# Designing a minibinder against a Pantoea ANR family regulator

An exposed protein surface that mixes aromatic rings with charged groups poses a chemical dilemma: a binder must shield the rings from water without stranding the charges. Our target, an ANR family transcriptional regulator from Pantoea, offers such a surface on its helices, and the binder is an 83-residue helical miniprotein. Nothing here has been measured; all structures and effects are predictions.

Target sequence: MAKINRNDRYYSVAESAARAERVGQYEQASKLWRKAIKLARKEINACWSAHRAELCNSIIRNGWS

Starting binder: SEEEKEREYKRIERVVKRIVKKYFPDLSEDALEFLPNMIFQETVVLGLAEKSTMLLFVSYLKGEGMDKKEAIKAFKEIMKELQ

Folding the sequences together gives this model.
Amino acid sequence: MAKINRNDRYYSVAESAARAERVGQYEQASKLWRKAIKLARKEINACWSAHRAELCNSIIRNGWS
Amino acid sequence: SEEEKEREYKRIERVVKRIVKKYFPDLSEDALEFLPNMIFQETVVLGLAEKSTMLLFVSYLKGEGMDKKEAIKAFKEIMKELQ
Repeated sequence: MAKINRNDRYYSVAESAARAERVGQYEQASKLWRKAIKLARKEINACWSAHRAELCNSIIRNGWS
Repeated sequence: SEEEKEREYKRIERVVKRIVKKYFPDLSEDALEFLPNMIFQETVVLGLAEKSTMLLFVSYLKGEGMDKKEAIKAFKEIMKELQ
């Protein structure tokens, strides 16, 4: 437990979310950004991840505009 | 290197803060912390598409009560400066 680096997992998940966005998988990207929120050690990263997740949800609802 | 990334972050921070303050003088301190970090992470670390970064930038500023067209102008000026 103490050896699992939450911050390394954060950036791994964030990279996966970014890859999903690049291929247009916005539902998957939103899920991954929400997972990243839980892994963020810094408030600024949690906030950023939350905003990316909501943008992905907006794209799903309203299209890419 | 970590030193190179720190220099790039500081450069991005300077450019973003200067330009967003020019367009939005009353912008919150939270926004002034958020926006440079977001642009750095998305352009240097993750390599997201510029349009995707613009959409978050604009969406965030709209949530702060700022005008959409002015946010687009600010973003374009930022990206030109960072070239």

The binder's second helix lies across target W48, while its third faces target H51, R52, L55 and W64. Each mutant is built on the best design so far and compared with it. Mutations always refer to the binder.

## N37F and Q41Y

On the second helix, N37 touches target I44, and Q41 lies against target Y11 and W48. With both made aromatic, predicted affinity falls.

F37 adds target W48 and Y41 keeps the glutamine's partners, but binder F34 loses target H51 and binder S52 loses its hydrogen bond to target E21. The rings may nudge the binder out of position.

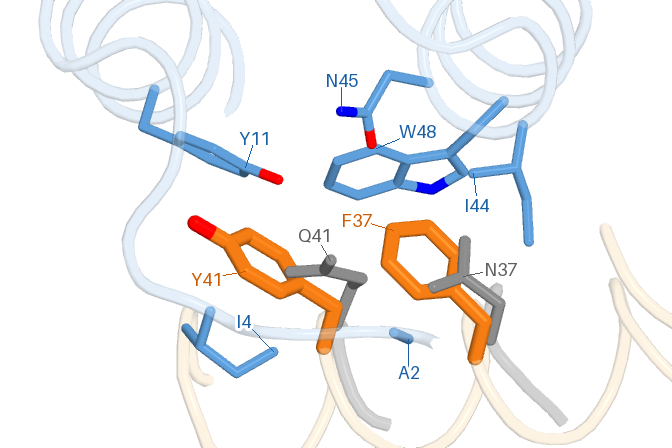
N37F and Q41Y near target Y11, I44 and W48, with old side chains gray, new ones orange and target residues blue. Dashes in these pictures mark polar contacts in a single prediction; the text follows the consensus of the predictions, so the two can differ.

## F34Y and Q41M

On the same helix, F34 rests against target C47, W48 and H51, and Q41 meets target Y11 and W48. This pair of mutations is computed to be favorable, and both are carried forward.

Y34 hydrogen-bonds to target H51 and also reaches I44, while M41 offers the same two rings a flexible, nonpolar partner. Either could explain the gain, which comes despite binder S52 losing some hydrogen bonding.

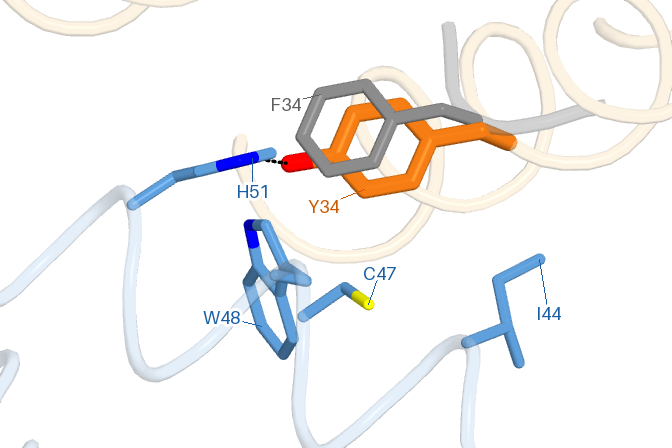
F34Y beside target I44, C47, W48 and H51.

## M38S

M38, midway along the second helix, leans on target W48. The serine mutant is a better predicted binder and becomes the best design so far.

S38 forms a hydrogen bond with that tryptophan. An indole carries an NH as well as a greasy face, so a small polar partner may suit this spot better than a long nonpolar one.

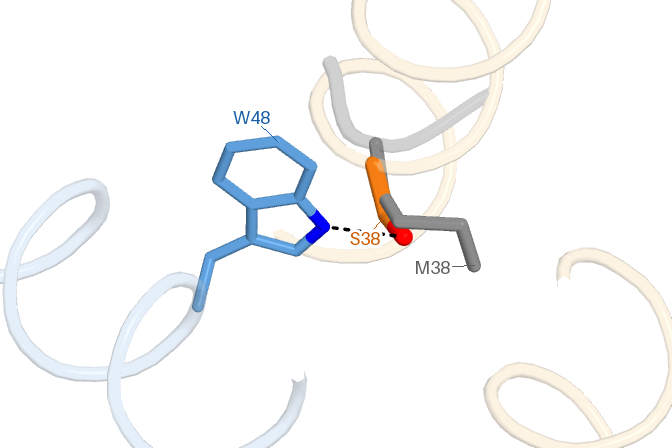
M38S next to target W48.

## E42S and Y60M

E42 touches target W48 and R52, hydrogen-bonding to the first and forming a salt bridge with the second; Y60, on the third helix, contacts target H51. Predicted affinity falls sharply.

M60 still meets the histidine, but S42 hardly reaches either former partner. Losing the glutamate's polar bonds is the likelier cause, though the mutations are not separated.

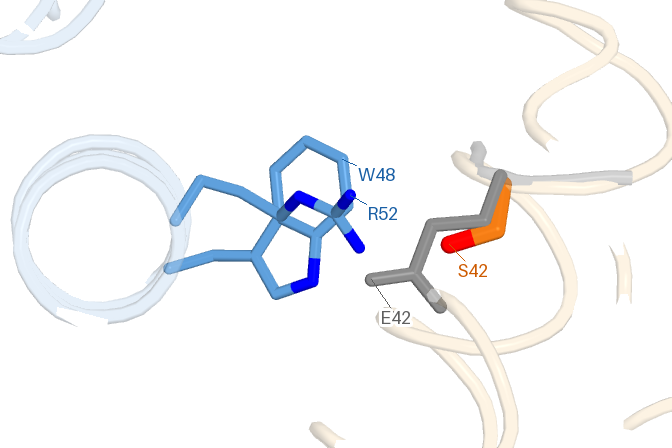
E42S with target W48 and R52.

## P36A and L48F

P36, in the second helix, has no lasting target contact, while the loop residue L48 touches target A18 and E21. The mutant is less likely to bind, by the model.

A36 also stays clear of the target. F48 extends to target W33 and R52, while binder E33 loses target I44, so the larger ring may shift the binder.

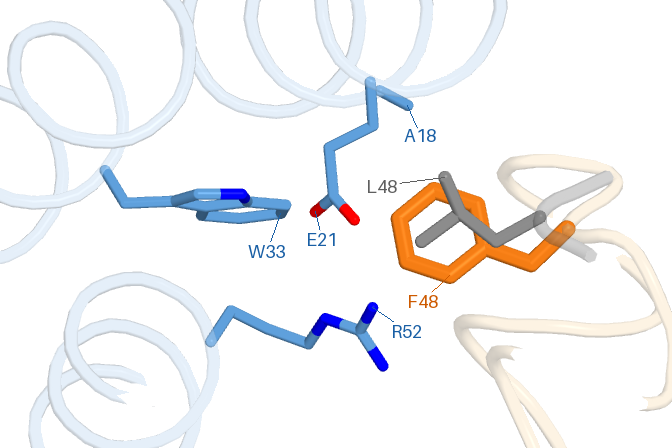
L48F among target A18, E21, W33 and R52.

## S38P and S52E

S38 hydrogen-bonds to target W48; S52, on the third helix, hydrogen-bonds to target R52 and touches W64. Together these mutations are predicted to be severely damaging.

No reliable bound arrangement emerges, so there are no contacts to interpret. Proline could distort the helix, and glutamate could be repelled by target E21.

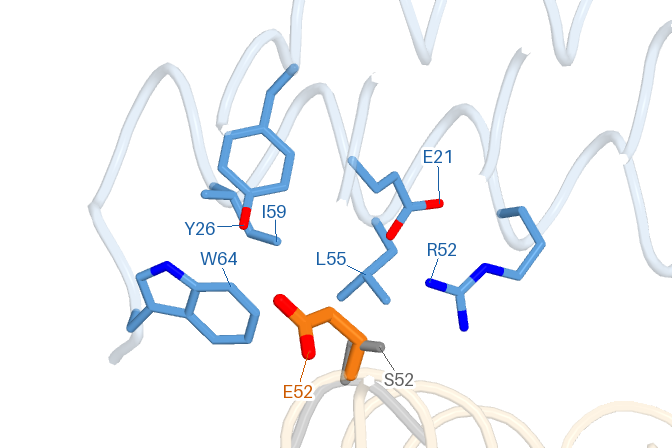
S52E laid onto the earlier design's pose, near target E21, R52 and W64.

## L55Y and L56Y

On the third helix, binder L55 meets target L55 and W64, and binder L56 meets target H51 and R52. The double tyrosine mutant is a far poorer predicted binder.

Y55 keeps its partners, while Y56 trades target R52 for W48 and hydrogen-bonds to H51. Binder Y34 loses that histidine, suggesting that the added bulk displaces an existing contact.

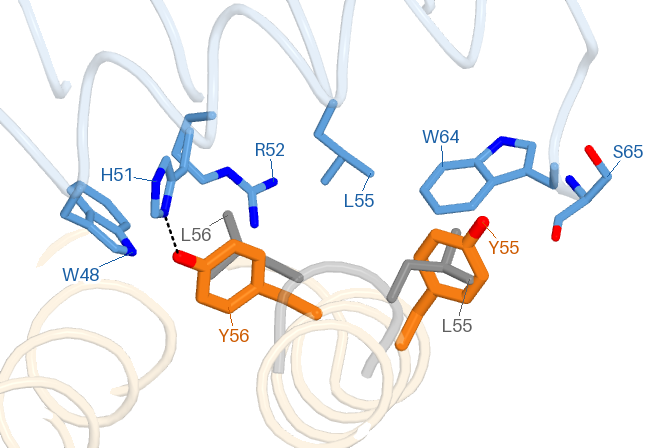
L55Y and L56Y facing target W48, H51, R52, L55 and W64.

## V20A and L46F

V20, on the first helix, makes no steady target contact. L46, ending the second, covers target A14, E15, A18, W33 and W48, with a backbone hydrogen bond to R22. Predicted affinity rises, and both mutations join the best design so far.

F46 keeps the backbone bond and exchanges target W33 for Y11. Alanines leave room for a broad ring, which makes L46F the plausible contributor, although an indirect effect of A20 cannot be excluded.

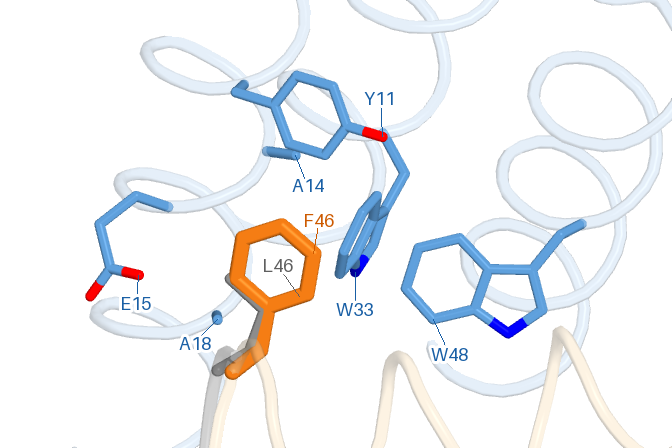
L46F over target Y11, A14, E15, A18, W33 and W48.

## M41L and L56F

M41 spans target Y11 and W48, and L56 touches target H51 and R52. The combination is computed to be unfavorable.

L41 no longer reaches target Y11, F56 adds target W48, and binder S38 loses its hydrogen bond. Shorter reach at 41 or crowding from 56 could be responsible.

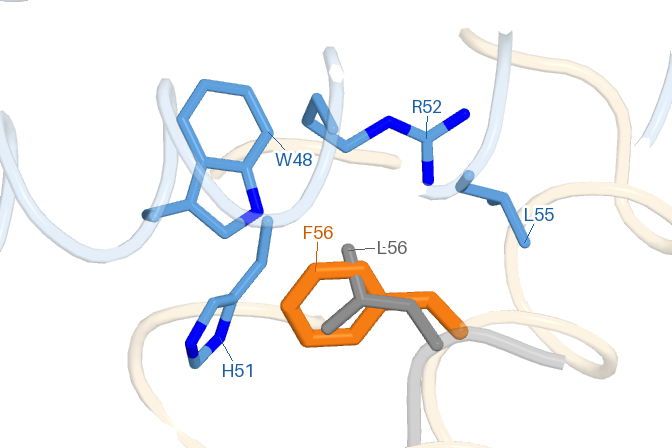
L56F near target W48, H51, R52 and L55.

## E33H

E33, early in the second helix, contacts only target I44. Histidine is predicted to be tolerated, with no clear gain, so glutamate stays.

H33 touches the same isoleucine, suggesting that this peripheral contact does not depend on a negative charge.

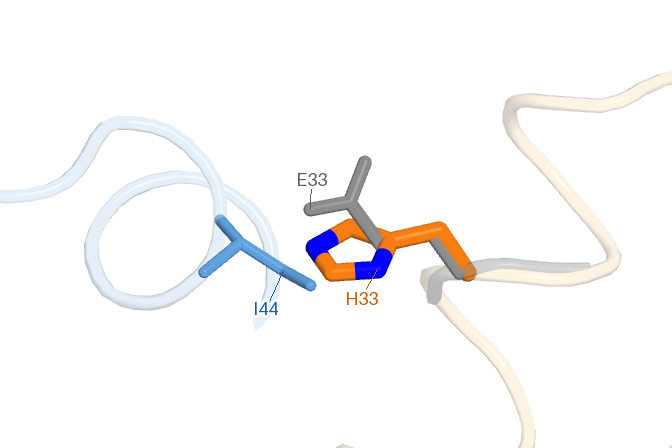
E33H beside target I44.

## Y34F

Y34 lies against target C47, W48 and H51 and hydrogen-bonds to the histidine. Removing its hydroxyl leaves predicted affinity about the same, and tyrosine is retained.

F34 keeps all these neighbors without the hydrogen bond, so the ring seems to do the work. This hints that Q41M supplied the earlier gain, though the background has since changed.

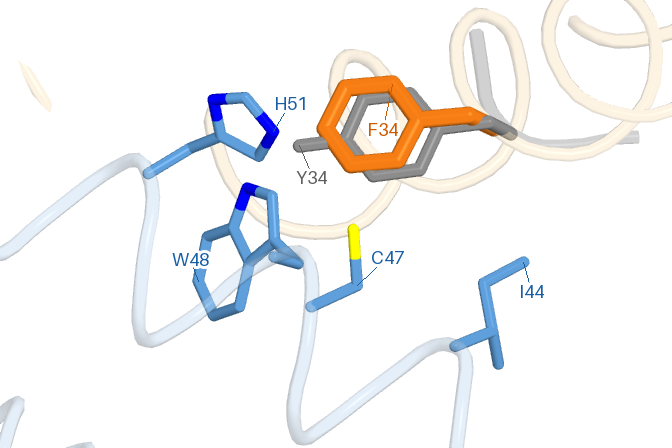
Y34F with target I44, C47, W48 and H51.

## L48F

Loop residue L48, touching target A18 and E21, is now mutated alone. The result is computed to be strongly unfavorable.

F48 additionally reaches target W33, W48 and R52, but binder S38 loses its hydrogen bond and binder F46 loses target A18. The ring probably wedges in at its neighbors' expense: more contacts need not mean a better fit.

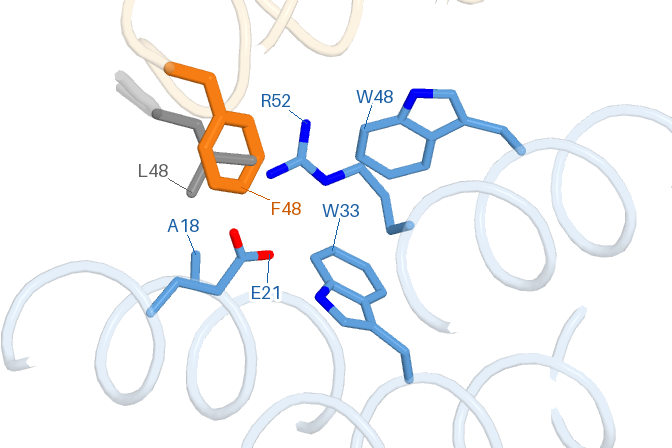
L48F amid target A18, E21, W33, W48 and R52.

## S52T

S52 hydrogen-bonds to target R52 and touches W64. By the model, the threonine mutant is about equally likely to bind, and serine stays.

T52 preserves both interactions, as might be expected of another small hydroxyl-bearing side chain.

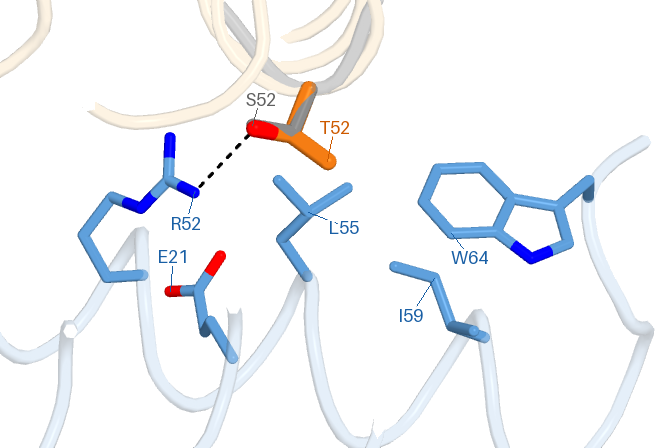
S52T near target E21, R52 and W64.

## E42W and L56K

E42 bridges target W48 and R52, and L56 sits against target H51 and R52. Predicted affinity drops steeply.

The model cannot place this binder with confidence. Plausibly, removing an acid and adding a positive charge beside target R52 turns attraction into repulsion; the tryptophan's bulk may also interfere.

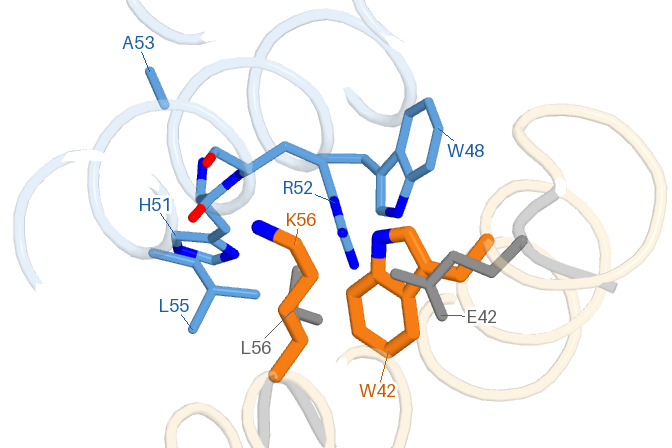
E42W and L56K laid onto the earlier design's pose, around target W48, H51 and R52.

## S38M and F46H

S38 hydrogen-bonds to target W48, and F46 covers target Y11, A14, E15, A18 and W48. This mutant is much less likely to bind, by the model.

M38 touches the tryptophan without the hydrogen bond, undoing an earlier improvement. H46 gains a hydrogen bond to target E15 but loses Y11, and its polar ring may suit the alanines poorly.

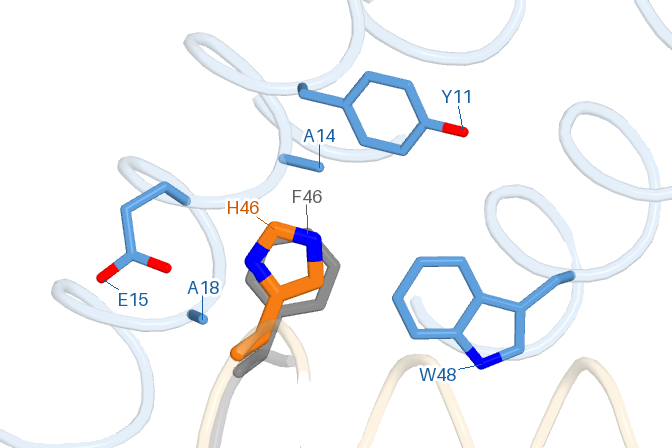
F46H against target Y11, A14, E15, A18 and W48.

## F46E

F46, spanning the patch from target Y11 to A18 as well as W48, now becomes an acid. The mutation is predicted to be highly damaging.

E46 touches only target E15, a like charge, and binder E42 loses its hydrogen bond and salt bridge. Repulsion and lost nonpolar coverage probably unsettle the neighboring interface too.

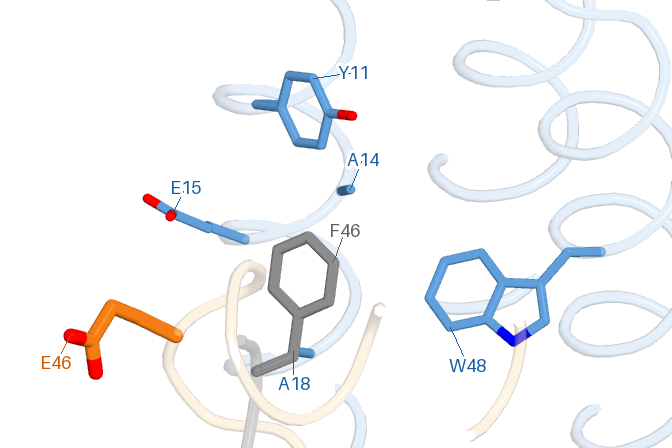
F46E near target Y11, A14, E15, A18 and W48.

## S52Y and L55A

S52 engages target R52 and W64, while binder L55 touches target L55 and W64. The mutant is a much poorer predicted binder.

Y52 gives up target R52 and reaches Y26 and I59, hydrogen-bonding to the tyrosine; A55 retains only target W64. The new contacts apparently cannot repay what is lost.

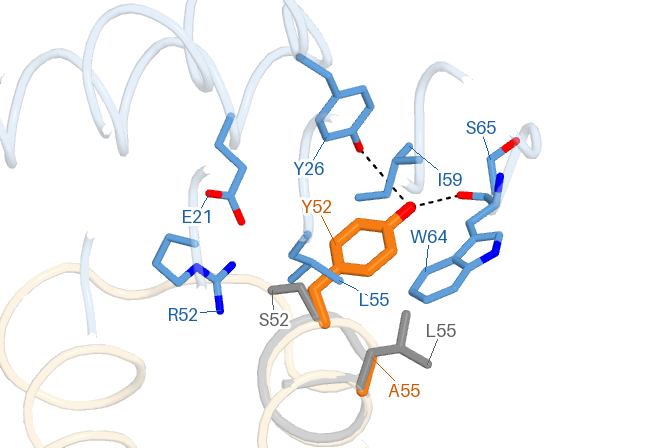
S52Y and L55A among target Y26, R52, L55, I59 and W64.

## S52L

S52, with its hydrogen bond to target R52 and contact with W64, is mutated alone to leucine. Predicted affinity falls.

L52 abandons both partners for target Y26 and I59. Given the threonine result, this position seems to prefer a small side chain that can hydrogen-bond to the arginine.

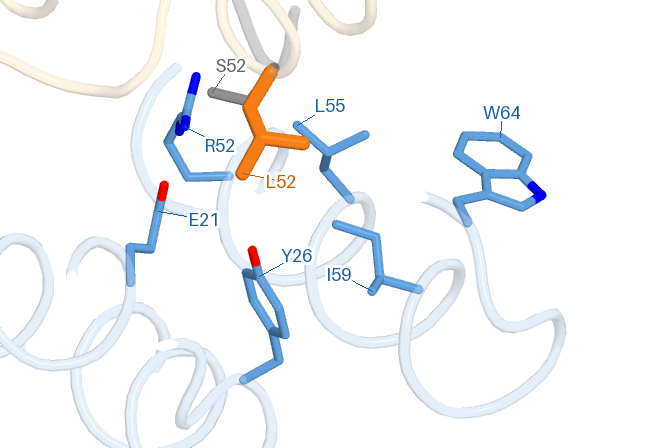
S52L near target Y26, R52, I59 and W64.

## The resulting design

The overall best carries V20A, F34Y, M38S, Q41M and L46F. It is a far better predicted binder than the start, with a confidently modelled interface.

Final binder: SEEEKEREYKRIERVVKRIAKKYFPDLSEDALEYLPNSIFMETVVFGLAEKSTMLLFVSYLKGEGMDKKEAIKAFKEIMKELQ

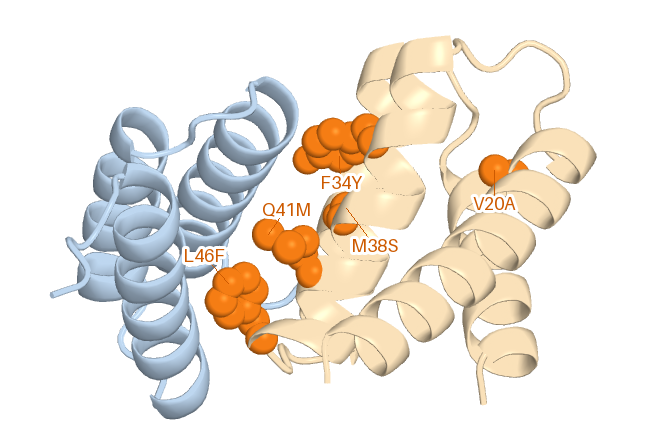
The whole final complex, with the target pale blue, the binder pale orange and side chains that differ from the start as orange spheres.

## What this target wants

The predictions favor surrounding target W48 with complementary chemistry: an aromatic ring at binder position 34, serine at 38, methionine at 41 and glutamate at 42, which also pairs with target R52. They favor phenylalanine at binder position 46 over the target's alanine patch, serine or threonine at 52, and leucines at 48, 55 and 56. Position 33 appears more forgiving. The preferences at 41, 42, 55 and 56 are less certain because they rest on paired mutations.

The model disfavors an acid at binder position 46, a ring at 48 and larger side chains such as leucine at 52. Paired mutations also caution against proline at 38, and against rings or a positive charge at 56. Above all, the predictions favor filling open space while leaving the hydrogen bonds to target W48 and R52 intact.